# Substitutions in a minibinder against a Pseudoalteromonas heat-shock protein

The target is a heat-shock protein from Pseudoalteromonas, or possibly one domain of it.

Target sequence: MKNSILLCLMCVLMACSSTGKVTREQLKHSHWQLAQVDGRLVTEALPIEIEFLDALQVVGFAGCNRFFAEGNMASETLKLSQLGMTRKSCGDVLDAREMQFLDMLQQGVTVTIQNNKLHLNGQQTWQFKALDAEPLTN

The site lies mainly on β-strands, one of which offers an exposed edge to an 80-residue minibinder.

Starting binder: NNANDTFRINLEIDEDDGVTMEEEEGEVSDEGQYITYRQAYEDLGEFMEDASPARRERIEELREEARERMEELRRRIERQ

Here is the predicted structure of the unmutated complex.
Amino acid sequence: MKNSILLCLMCVLMACSSTGKVTREQLKHSHWQLAQVDGRLVTEALPIEIEFLDALQVVGFAGCNRFFAEGNMASETLKLSQLGMTRKSCGDVLDAREMQFLDMLQQGVTVTIQNNKLHLNGQQTWQFKALDAEPLTN
Amino acid sequence: NNANDTFRINLEIDEDDGVTMEEEEGEVSDEGQYITYRQAYEDLGEFMEDASPARRERIEELREEARERMEELRRRIERQ
Repeated sequence: MKNSILLCLMCVLMACSSTGKVTREQLKHSHWQLAQVDGRLVTEALPIEIEFLDALQVVGFAGCNRFFAEGNMASETLKLSQLGMTRKSCGDVLDAREMQFLDMLQQGVTVTIQNNKLHLNGQQTWQFKALDAEPLTN
Repeated sequence: NNANDTFRINLEIDEDDGVTMEEEEGEVSDEGQYITYRQAYEDLGEFMEDASPARRERIEELREEARERMEELRRRIERQ
């Protein structure tokens, strides 16, 4: 009797925590790699990456240079500020994509997470896959 | 002016084995500066992979400089 009640409570709590809006807690300590832009697969050898830290600070790789920024989340809108980055050149194509990505994040994007994929929706829709540990066998 | 407000660490490699590391000032926290210097330290390490002995020596000097600035920033952050 007591064990059955406890199991039911735990199931309900888990279900409630998995729905709704993207929260700071969902982003905290997560690491993502770019897979698509506007539905087109990314083919670069070194795709863009973004990692969310405590206090929603952001570090990442923008295609050529690595960067740091302060993240601010109001409702479902993420906006980066106080950007710090290295500056080296990787050619016009990668440099342009880097600027496009960081400019969009500085303007602000709508954030959604579905099926363990991160979507940053601004002028374009950038879809990321999670960089999780490999699943356990069995 | 977001472009002028970015803290940057410019890493340039010259044809004559010259390597430079120069900062552009921007509005970024001490923590952000620390992380940016750490990123520069790592990028400099990648430049060493096919570097001549002279270029490698110069890169090692710049990596030590970046590490020293990181230590100064770490101490400043701890006092806050």

Binder Phe7, Ile9 and Leu11, in the first strand, form backbone hydrogen bonds with that edge at target Leu83, Met85 and Arg87. The binder's first helix covers the adjoining surface, from target Phe68 to the basic Arg66 and Lys88.

All structures and binding outcomes here are in silico predictions, not measurements. Each round makes substitutions in the best design so far and is compared with it; they carry forward only where stated.

## 1. p.Gln39Ile and p.Glu42Ser

In the binder's helix, Gln39 lies against target Arg66 and Phe67 and hydrogen-bonds to the latter's backbone. Binder Glu42 forms a salt bridge with Arg66.

If these substitutions are applied, predicted binding falls sharply. No reliable complex emerges. Losing both polar contacts while adding a β-branched side chain may be responsible, but the effects cannot be separated.

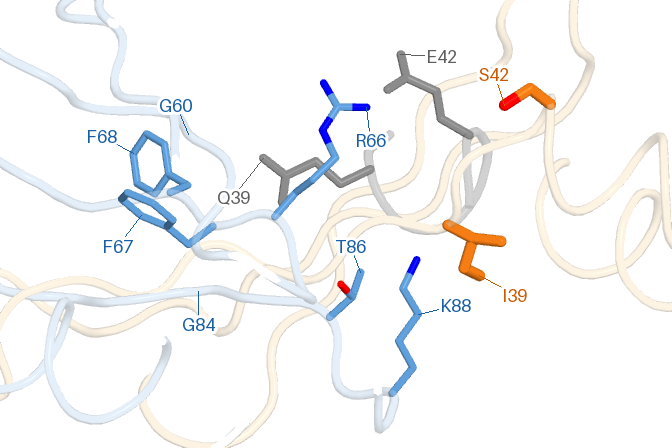
Substitutions p.Gln39Ile and p.Glu42Ser overlaid on the earlier pose near target Arg66 and Phe67, with old side chains gray, new ones orange and target residues blue. In every panel, a dashed line is a polar contact in that particular model; the text counts only contacts that most of the models share.

## 2. p.Glu27Arg and p.Glu46His

Binder Glu27, in a loop, grazes target Gln82, while the binder's helical Glu46 just reaches target Lys88.

These substitutions leave predicted binding about as it is. Arg27 remains marginal, His46 has no stable contact, and binder Asp5 gains a backbone hydrogen bond to target Leu83. Charge at these peripheral positions seems to matter little.

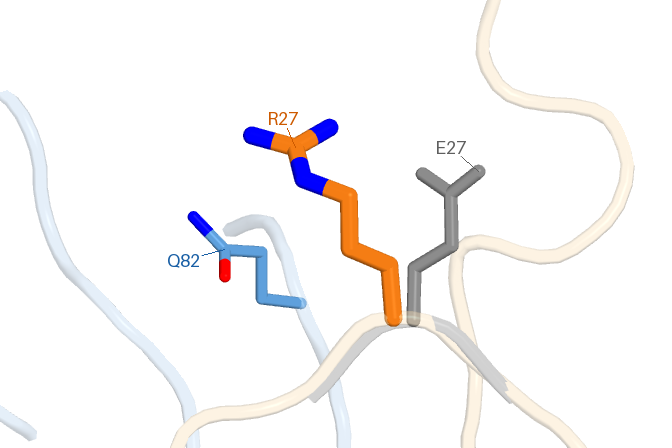
Substitution p.Glu27Arg beside target Gln82.

## 3. p.Ile35Val and p.Ala40Ile

On the binder's helix, Ile35 rests against target Val59 and Phe68, and Ala40 skims target Thr86.

The variant is predicted to be strongly affinity-lowering, and its placement is uncertain. Valine may cover the hydrophobic patch less fully, or isoleucine may crowd a space suited to alanine.

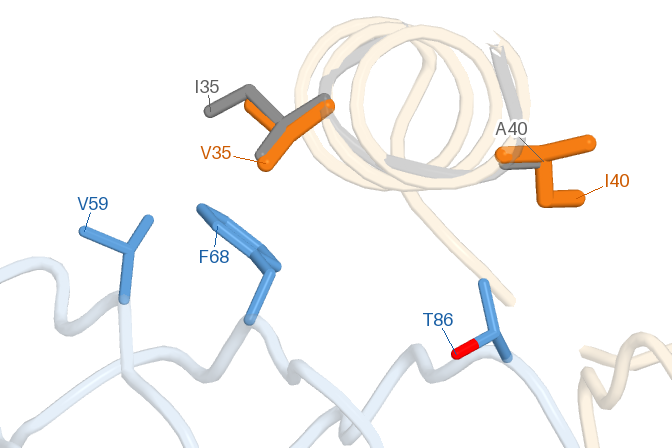
Substitutions p.Ile35Val and p.Ala40Ile overlaid on the earlier pose, with target Val59, Phe68 and Thr86.

## 4. p.Phe7Leu and p.Gln39Tyr

Binder Phe7 pairs through its backbone with target Leu83 and Met85. Binder Gln39 contacts target Arg66 and Phe67.

The computed effect on binding is highly detrimental, with no dependable bound structure. Leucine can make the same backbone bonds, so any harm at position 7 probably involves side-chain packing or strand stability. Tyr39 cannot be judged separately.

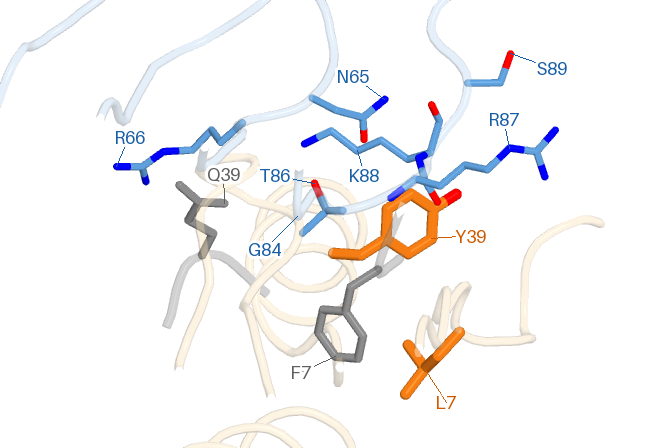
Substitutions p.Gln39Tyr and p.Phe7Leu overlaid on the earlier pose, with target Arg66, Gly84 and Thr86.

## 5. p.Glu27Asp and p.Thr36Ile

The binder's loop residue Glu27 lightly contacts target Gln82, and its helical Thr36 sits against target Met85.

The bottom line is greatly improved predicted binding, and this becomes the best design so far. Asp27 settles against Gln82, and Ile36 spans target Phe67, Gly84, Met85 and Thr86, although binder Glu42 loses its salt bridge. Replacing threonine's hydroxyl with an ethyl group plausibly fills the space over Gly84, which has no side chain. Asp27 may also contribute.

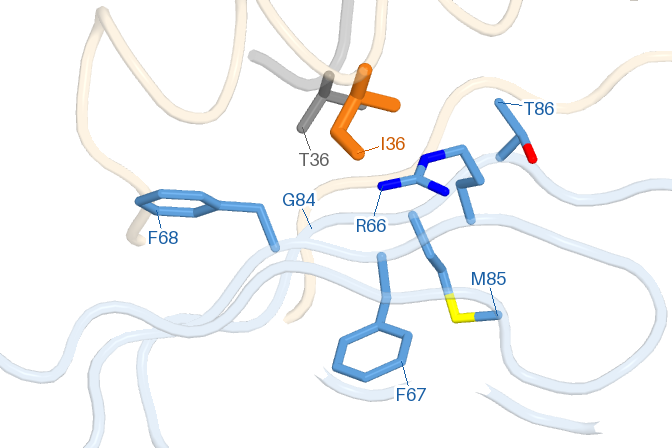
Substitution p.Thr36Ile among target Phe67, Gly84, Met85 and Thr86.

## 6. p.Phe7Tyr and p.Phe47Leu

Besides pairing with the target strand, binder Phe7 now lies over target Gly84. The binder's helical Phe47 brushes target Lys88.

Carrying these substitutions, the binder is expected to attach less firmly. Tyr7 keeps the backbone bonds and the Gly84 contact, while Leu47 has no lasting partner. The contacts explain little, though the added hydroxyl may be costly to bury.

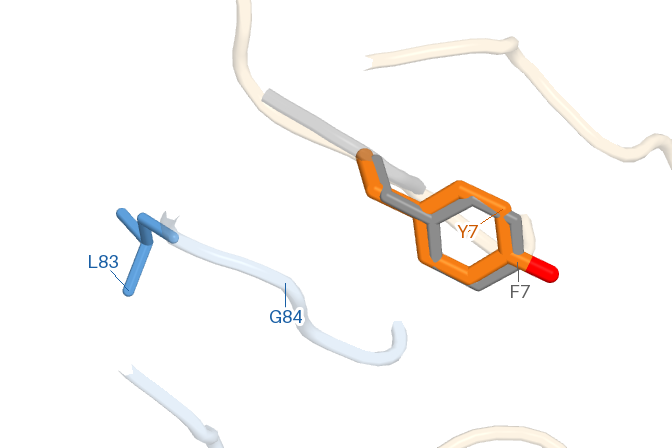
Substitution p.Phe7Tyr beside target Leu83 and Gly84.

## 7. p.Phe7Leu and p.Val28Leu

Binder Phe7 covers target Gly84 from the paired strand, and the binder's loop residue Val28 nestles against target Phe68 and Gln82.

If both become leucine, predicted binding drops steeply and no clear pose remains. Leucine may be a poor replacement for a flat ring over glycine, or too large for the space valine occupies.

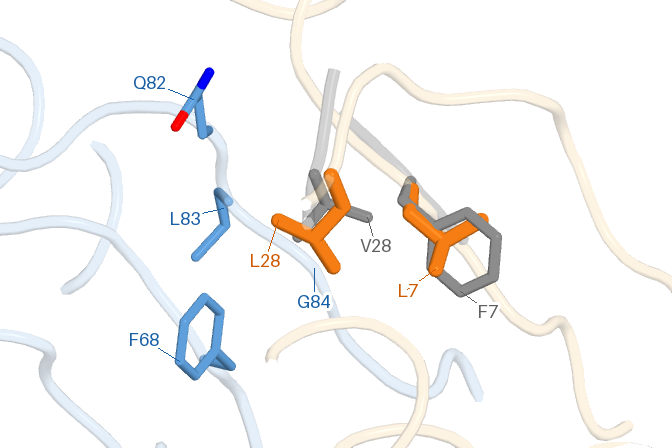
Substitutions p.Val28Leu and p.Phe7Leu with target Phe68, Gln82, Leu83 and Gly84.

## 8. p.Gly32Asp and p.Asp43Glu

In the binder's helix, Gly32 grazes target Phe68, and Asp43 leans on target Lys88 in a salt bridge.

These substitutions greatly weaken modelled binding. The binder adopts a different pose, in which Asp32 hydrogen-bonds to target His29 and the Asp54 backbone and lies against target Leu53 and the like-charged Asp54. Binder Glu43 meets target Arg66 and Thr86. The shift may reflect a lack of room beside Phe68.

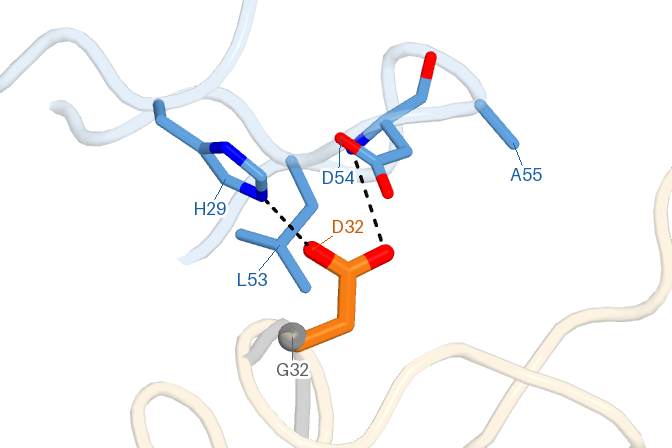
Substitution p.Gly32Asp, with the old binder overlaid on the new pose, near target His29, Leu53 and Asp54.

## 9. p.Val28Ala and p.Gly32Val

Binder Val28 contacts target Phe68 and Gln82, while binder Gly32 only skirts Phe68.

The variant is predicted to be markedly affinity-lowering. Val32 presses on Phe68, and Ala28 scarcely reaches Gln82. Binder Thr6, Ser29 and Asp43 gain hydrogen bonds to target Gln106, Gln82 and Thr86, respectively. However, binder Phe7 leaves target Gly84 and binder Ile36 leaves target Phe67. The new polar contacts apparently cannot repay the lost packing.

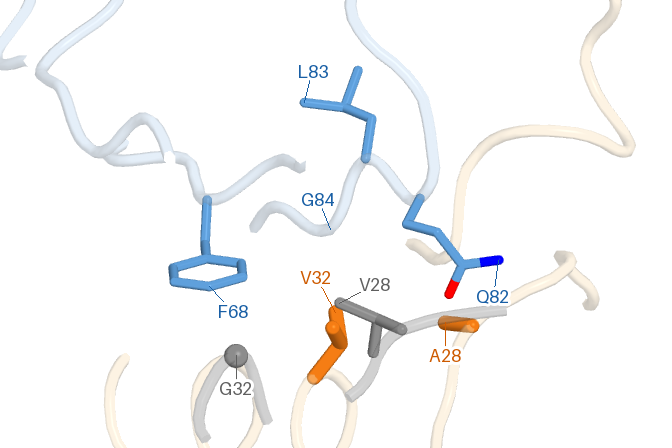
Substitutions p.Val28Ala and p.Gly32Val with target Phe68, Gln82 and Gly84.

## 10. p.Ser29Tyr and p.Ile35Val

The binder's loop residue Ser29 sits at the fringe of target Phe68, Glu70 and Gln82. Binder Ile35 rests on Phe68.

The predicted effect on binding is severely detrimental, and the complex is poorly defined. Val35 also features in the loss in round 3, suggesting that isoleucine's extra carbon matters, but each time it accompanies a bulky second substitution.

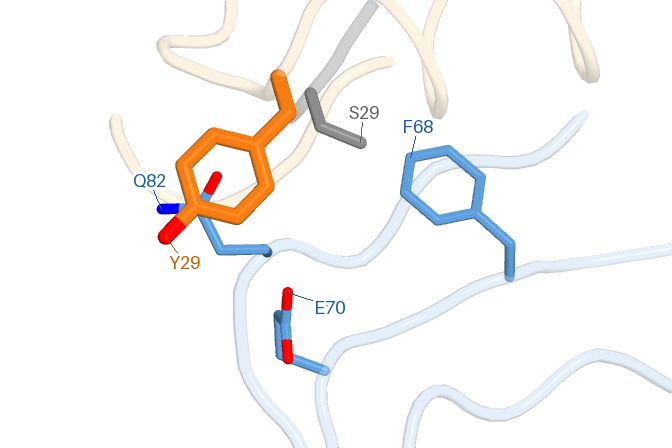
Substitution p.Ser29Tyr near target Phe68, Glu70 and Gln82.

## 11. p.Phe7Leu and p.Asp43Gln

Binder Phe7 lies on target Gly84, and binder Asp43 pairs its charge with target Lys88.

The bottom line is much poorer predicted binding, without a trustworthy pose. Neutral glutamine cannot keep the salt bridge. Leu7 is common to three large losses, however, so the missing ring is at least as plausible a cause.

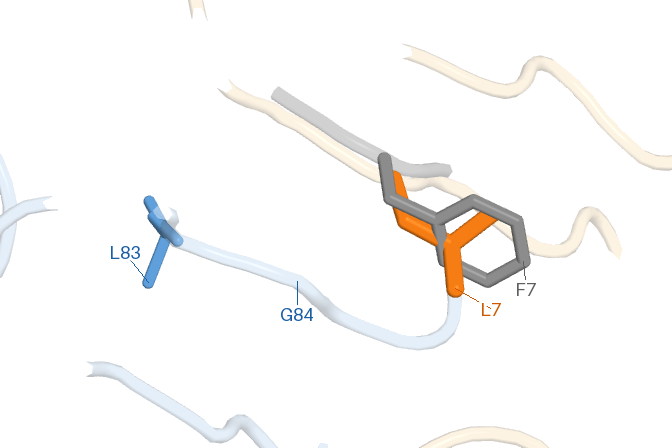
Substitution p.Phe7Leu beside target Leu83 and Gly84.

## 12. p.Val28Pro and p.Ser29Lys

In the binder loop preceding the helix, Val28 sits against target Phe68 and Gln82. Its neighbor Ser29 lightly contacts both, along with target Glu70.

Carrying these substitutions, the binder is expected to attach far less firmly. No reliable structure shows whether Lys29 reaches Glu70. Proline restricts the backbone and removes an amide hydrogen, which may distort the loop.

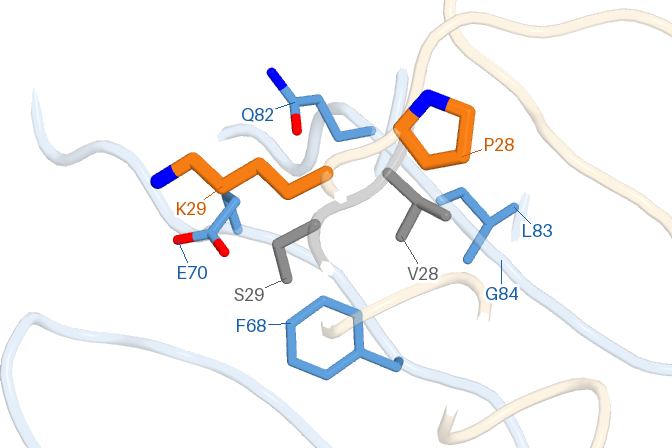
Substitutions p.Ser29Lys and p.Val28Pro with target Phe68, Glu70 and Gln82.

## 13. p.Arg8Ala and p.Ile36Tyr

The binder's strand residue Arg8 lies along target Arg87 despite their like charges. Binder Ile36 covers target Phe67 and Gly84 through Thr86.

If these substitutions are made, computed binding goes far down and the binder has no settled placement. Tyrosine is probably too large for this enclosed position, although alanine also gives up packing and favors strands less.

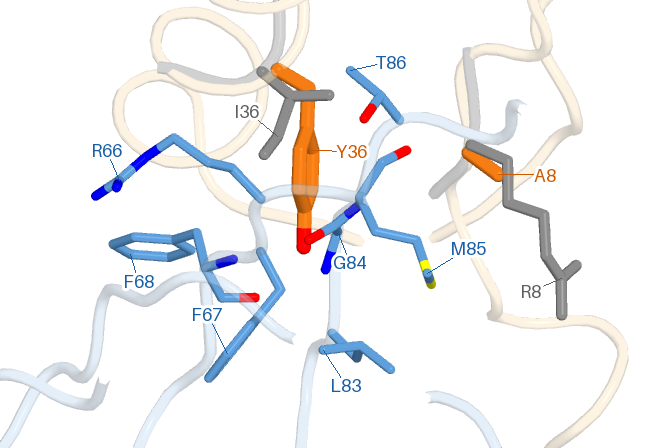
Substitutions p.Ile36Tyr and p.Arg8Ala overlaid on the earlier pose, with target Phe67, Gly84, Met85 and Thr86.

## 14. p.Ala3Asp and p.Gln39Phe

Binder Ala3, in the N-terminal loop, has no consistent target contact. Binder Gln39 now rests against target Arg66 and Thr86, without its original hydrogen bond.

These substitutions greatly strengthen predicted binding, and the variant becomes the best design so far. Phe39 lies against target Arg66 and Phe67 and makes a backbone hydrogen bond to Arg66. Binder Glu42 and Asp43 both gain salt bridges to that arginine, suggesting that the ring helps hold it within their reach. Binder Asp3 lies near the like-charged target Asp103 and seems the less likely contributor, but neither substitution is tested alone.

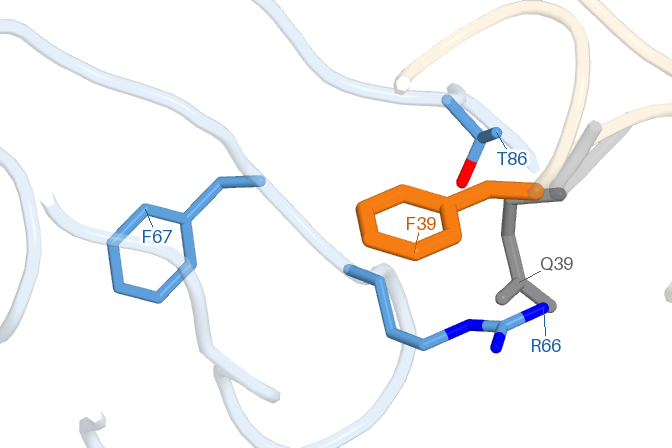
Substitution p.Gln39Phe with target Arg66, Phe67 and Thr86.

## 15. p.Ser29Phe and p.Ile35Met

Binder Ser29 makes glancing contact with target Phe68, Glu70 and Gln82, while binder Ile35 sits on Phe68.

The variant is predicted to be affinity-lowering. Phe29 lies against Glu70 and Gln82, and Met35 contacts target Phe68 and Thr137. The binder backbone at positions 27 and 29 hydrogen-bonds to Gln82, and binder Arg38 bonds to the Thr137 backbone. Yet binder Phe7 and Val28 lose their packing against target Gly84 and Phe68, respectively. As in round 9, central packing seems to outweigh added peripheral contacts.

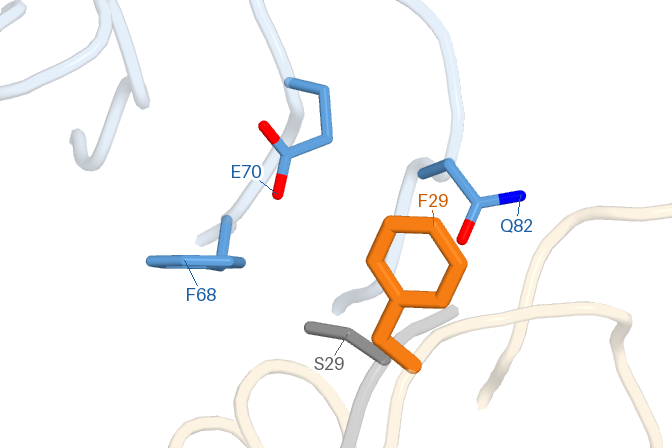
Substitution p.Ser29Phe near target Phe68, Glu70 and Gln82.

## 16. p.Phe7Asp and p.Gly32Leu

Binder Phe7 pairs with the target strand and covers its Gly84. Binder Gly32 just meets target Phe68.

The modelled effect on binding is highly detrimental, leaving no credible pose. Aspartate is a poor strand former and puts a charge in place of a nonpolar ring, while leucine may crowd Phe68. Either could account for the loss.

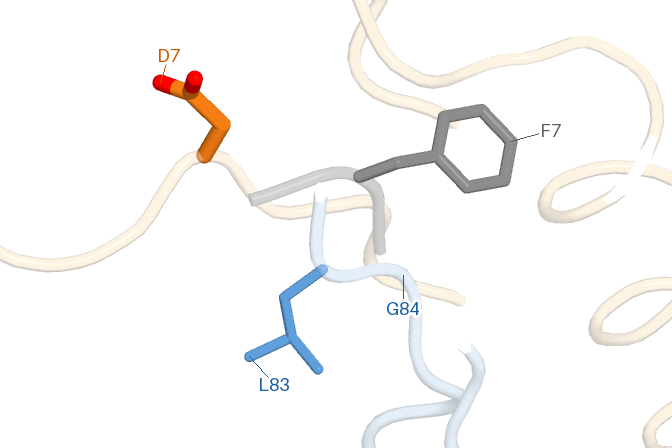
Substitution p.Phe7Asp overlaid on the earlier pose, beside target Leu83 and Gly84.

## 17. p.Phe7Lys and p.Ile36Ala

Binder Phe7 and Ile36 converge on target Gly84, and Ile36 also contacts target Phe67, Phe68, Met85 and Thr86.

The bottom line is far poorer predicted binding, with the binder's position unresolved. Together, a flexible charged chain and a lone methyl group probably remove much of the interface's hydrophobic center.

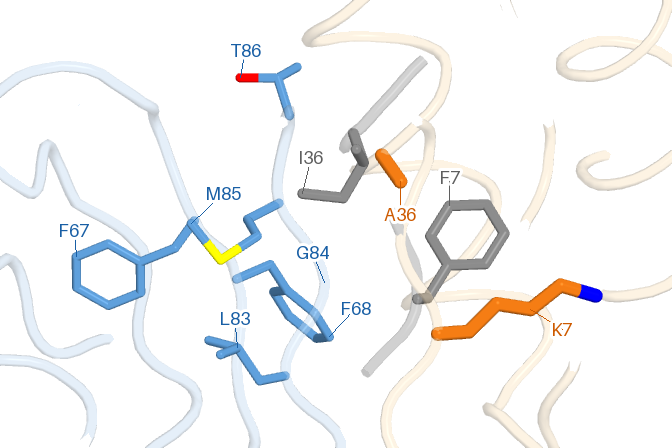
Substitutions p.Ile36Ala and p.Phe7Lys with target Phe67, Phe68, Gly84 and Met85.

## 18. p.Glu24Thr and p.Phe47Met

Glu24, in the binder's second strand, forms a salt bridge with target Arg87. Binder Phe47 grazes target Lys88.

Carrying these substitutions, the binder is expected to attach about as firmly. Neither new residue keeps a stable contact, while binder Arg38 gains hydrogen bonds to the backbone of target Thr137 and Asn138. The salt bridge appears dispensable, unless these bonds offset its loss.

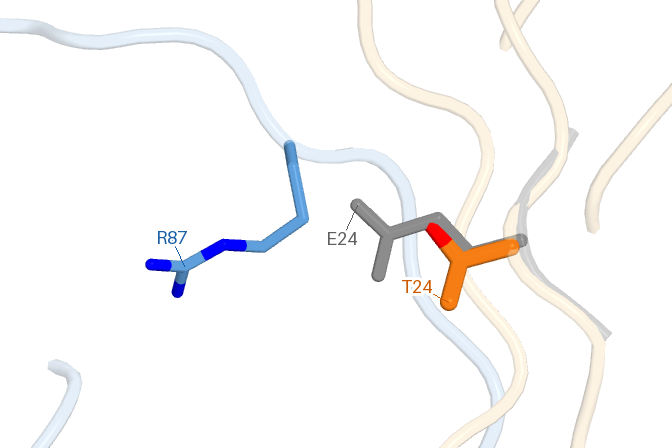
Substitution p.Glu24Thr beside target Arg87.

## 19. p.Ile36Phe and p.Asp43Tyr

Binder Ile36 fits against target Phe67, Phe68 and Gly84 through Thr86. Binder Asp43 forms salt bridges with target Arg66 and Lys88.

If both become aromatic, predicted binding falls sharply and no convincing complex forms. As with tyrosine in round 13, a ring at position 36 may overfill the space, and Tyr43 cannot supply the lost negative charge.

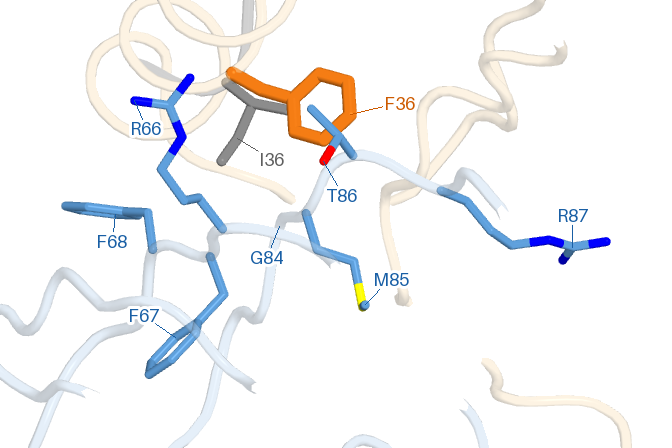
Substitution p.Ile36Phe overlaid on the earlier pose, among target Phe67, Phe68, Gly84, Met85 and Thr86.

## The final design and the target's preferences

The best design overall comes from round 14 and carries p.Ala3Asp, p.Glu27Asp, p.Thr36Ile and p.Gln39Phe. It is predicted to bind far better than the start, through a confidently modelled interface.

Final binder: NNDNDTFRINLEIDEDDGVTMEEEEGDVSDEGQYIIYRFAYEDLGEFMEDASPARRERIEELREEARERMEELRRRIERQ

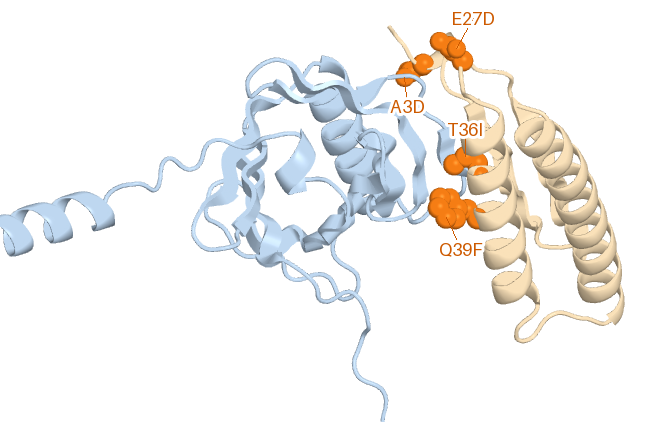
The whole final complex, with the target pale blue, the binder pale orange and side chains that differ from the start as orange spheres.

The predictions favor a binder strand whose positions 7, 9 and 11 pair with target Leu83, Met85 and Arg87, beside a closely fitted hydrophobic center. Because substitutions come in pairs, preferences at single positions are inferences. In the binder, that center favors phenylalanine at 7 and a medium-sized aliphatic residue, isoleucine, at 36, both over target Gly84. Around target Phe68, it favors valine at 28, glycine at 32, isoleucine at 35 and a small residue at 29.

Farther along the binder's helix, the predictions favor phenylalanine at 39 against target Arg66 and Phe67, with aspartate at 43 facing target Arg66 and Lys88 and glutamate at 42 in support. Binder positions 24, 27 and 46 appear tolerant, and 47 accepts methionine.

The predictions argue against replacing binder Phe7, placing a ring or a very small residue at 36, adding bulk at 29 or 32, or removing the charge at 43. They also disfavor gaining peripheral hydrogen bonds at the expense of central packing.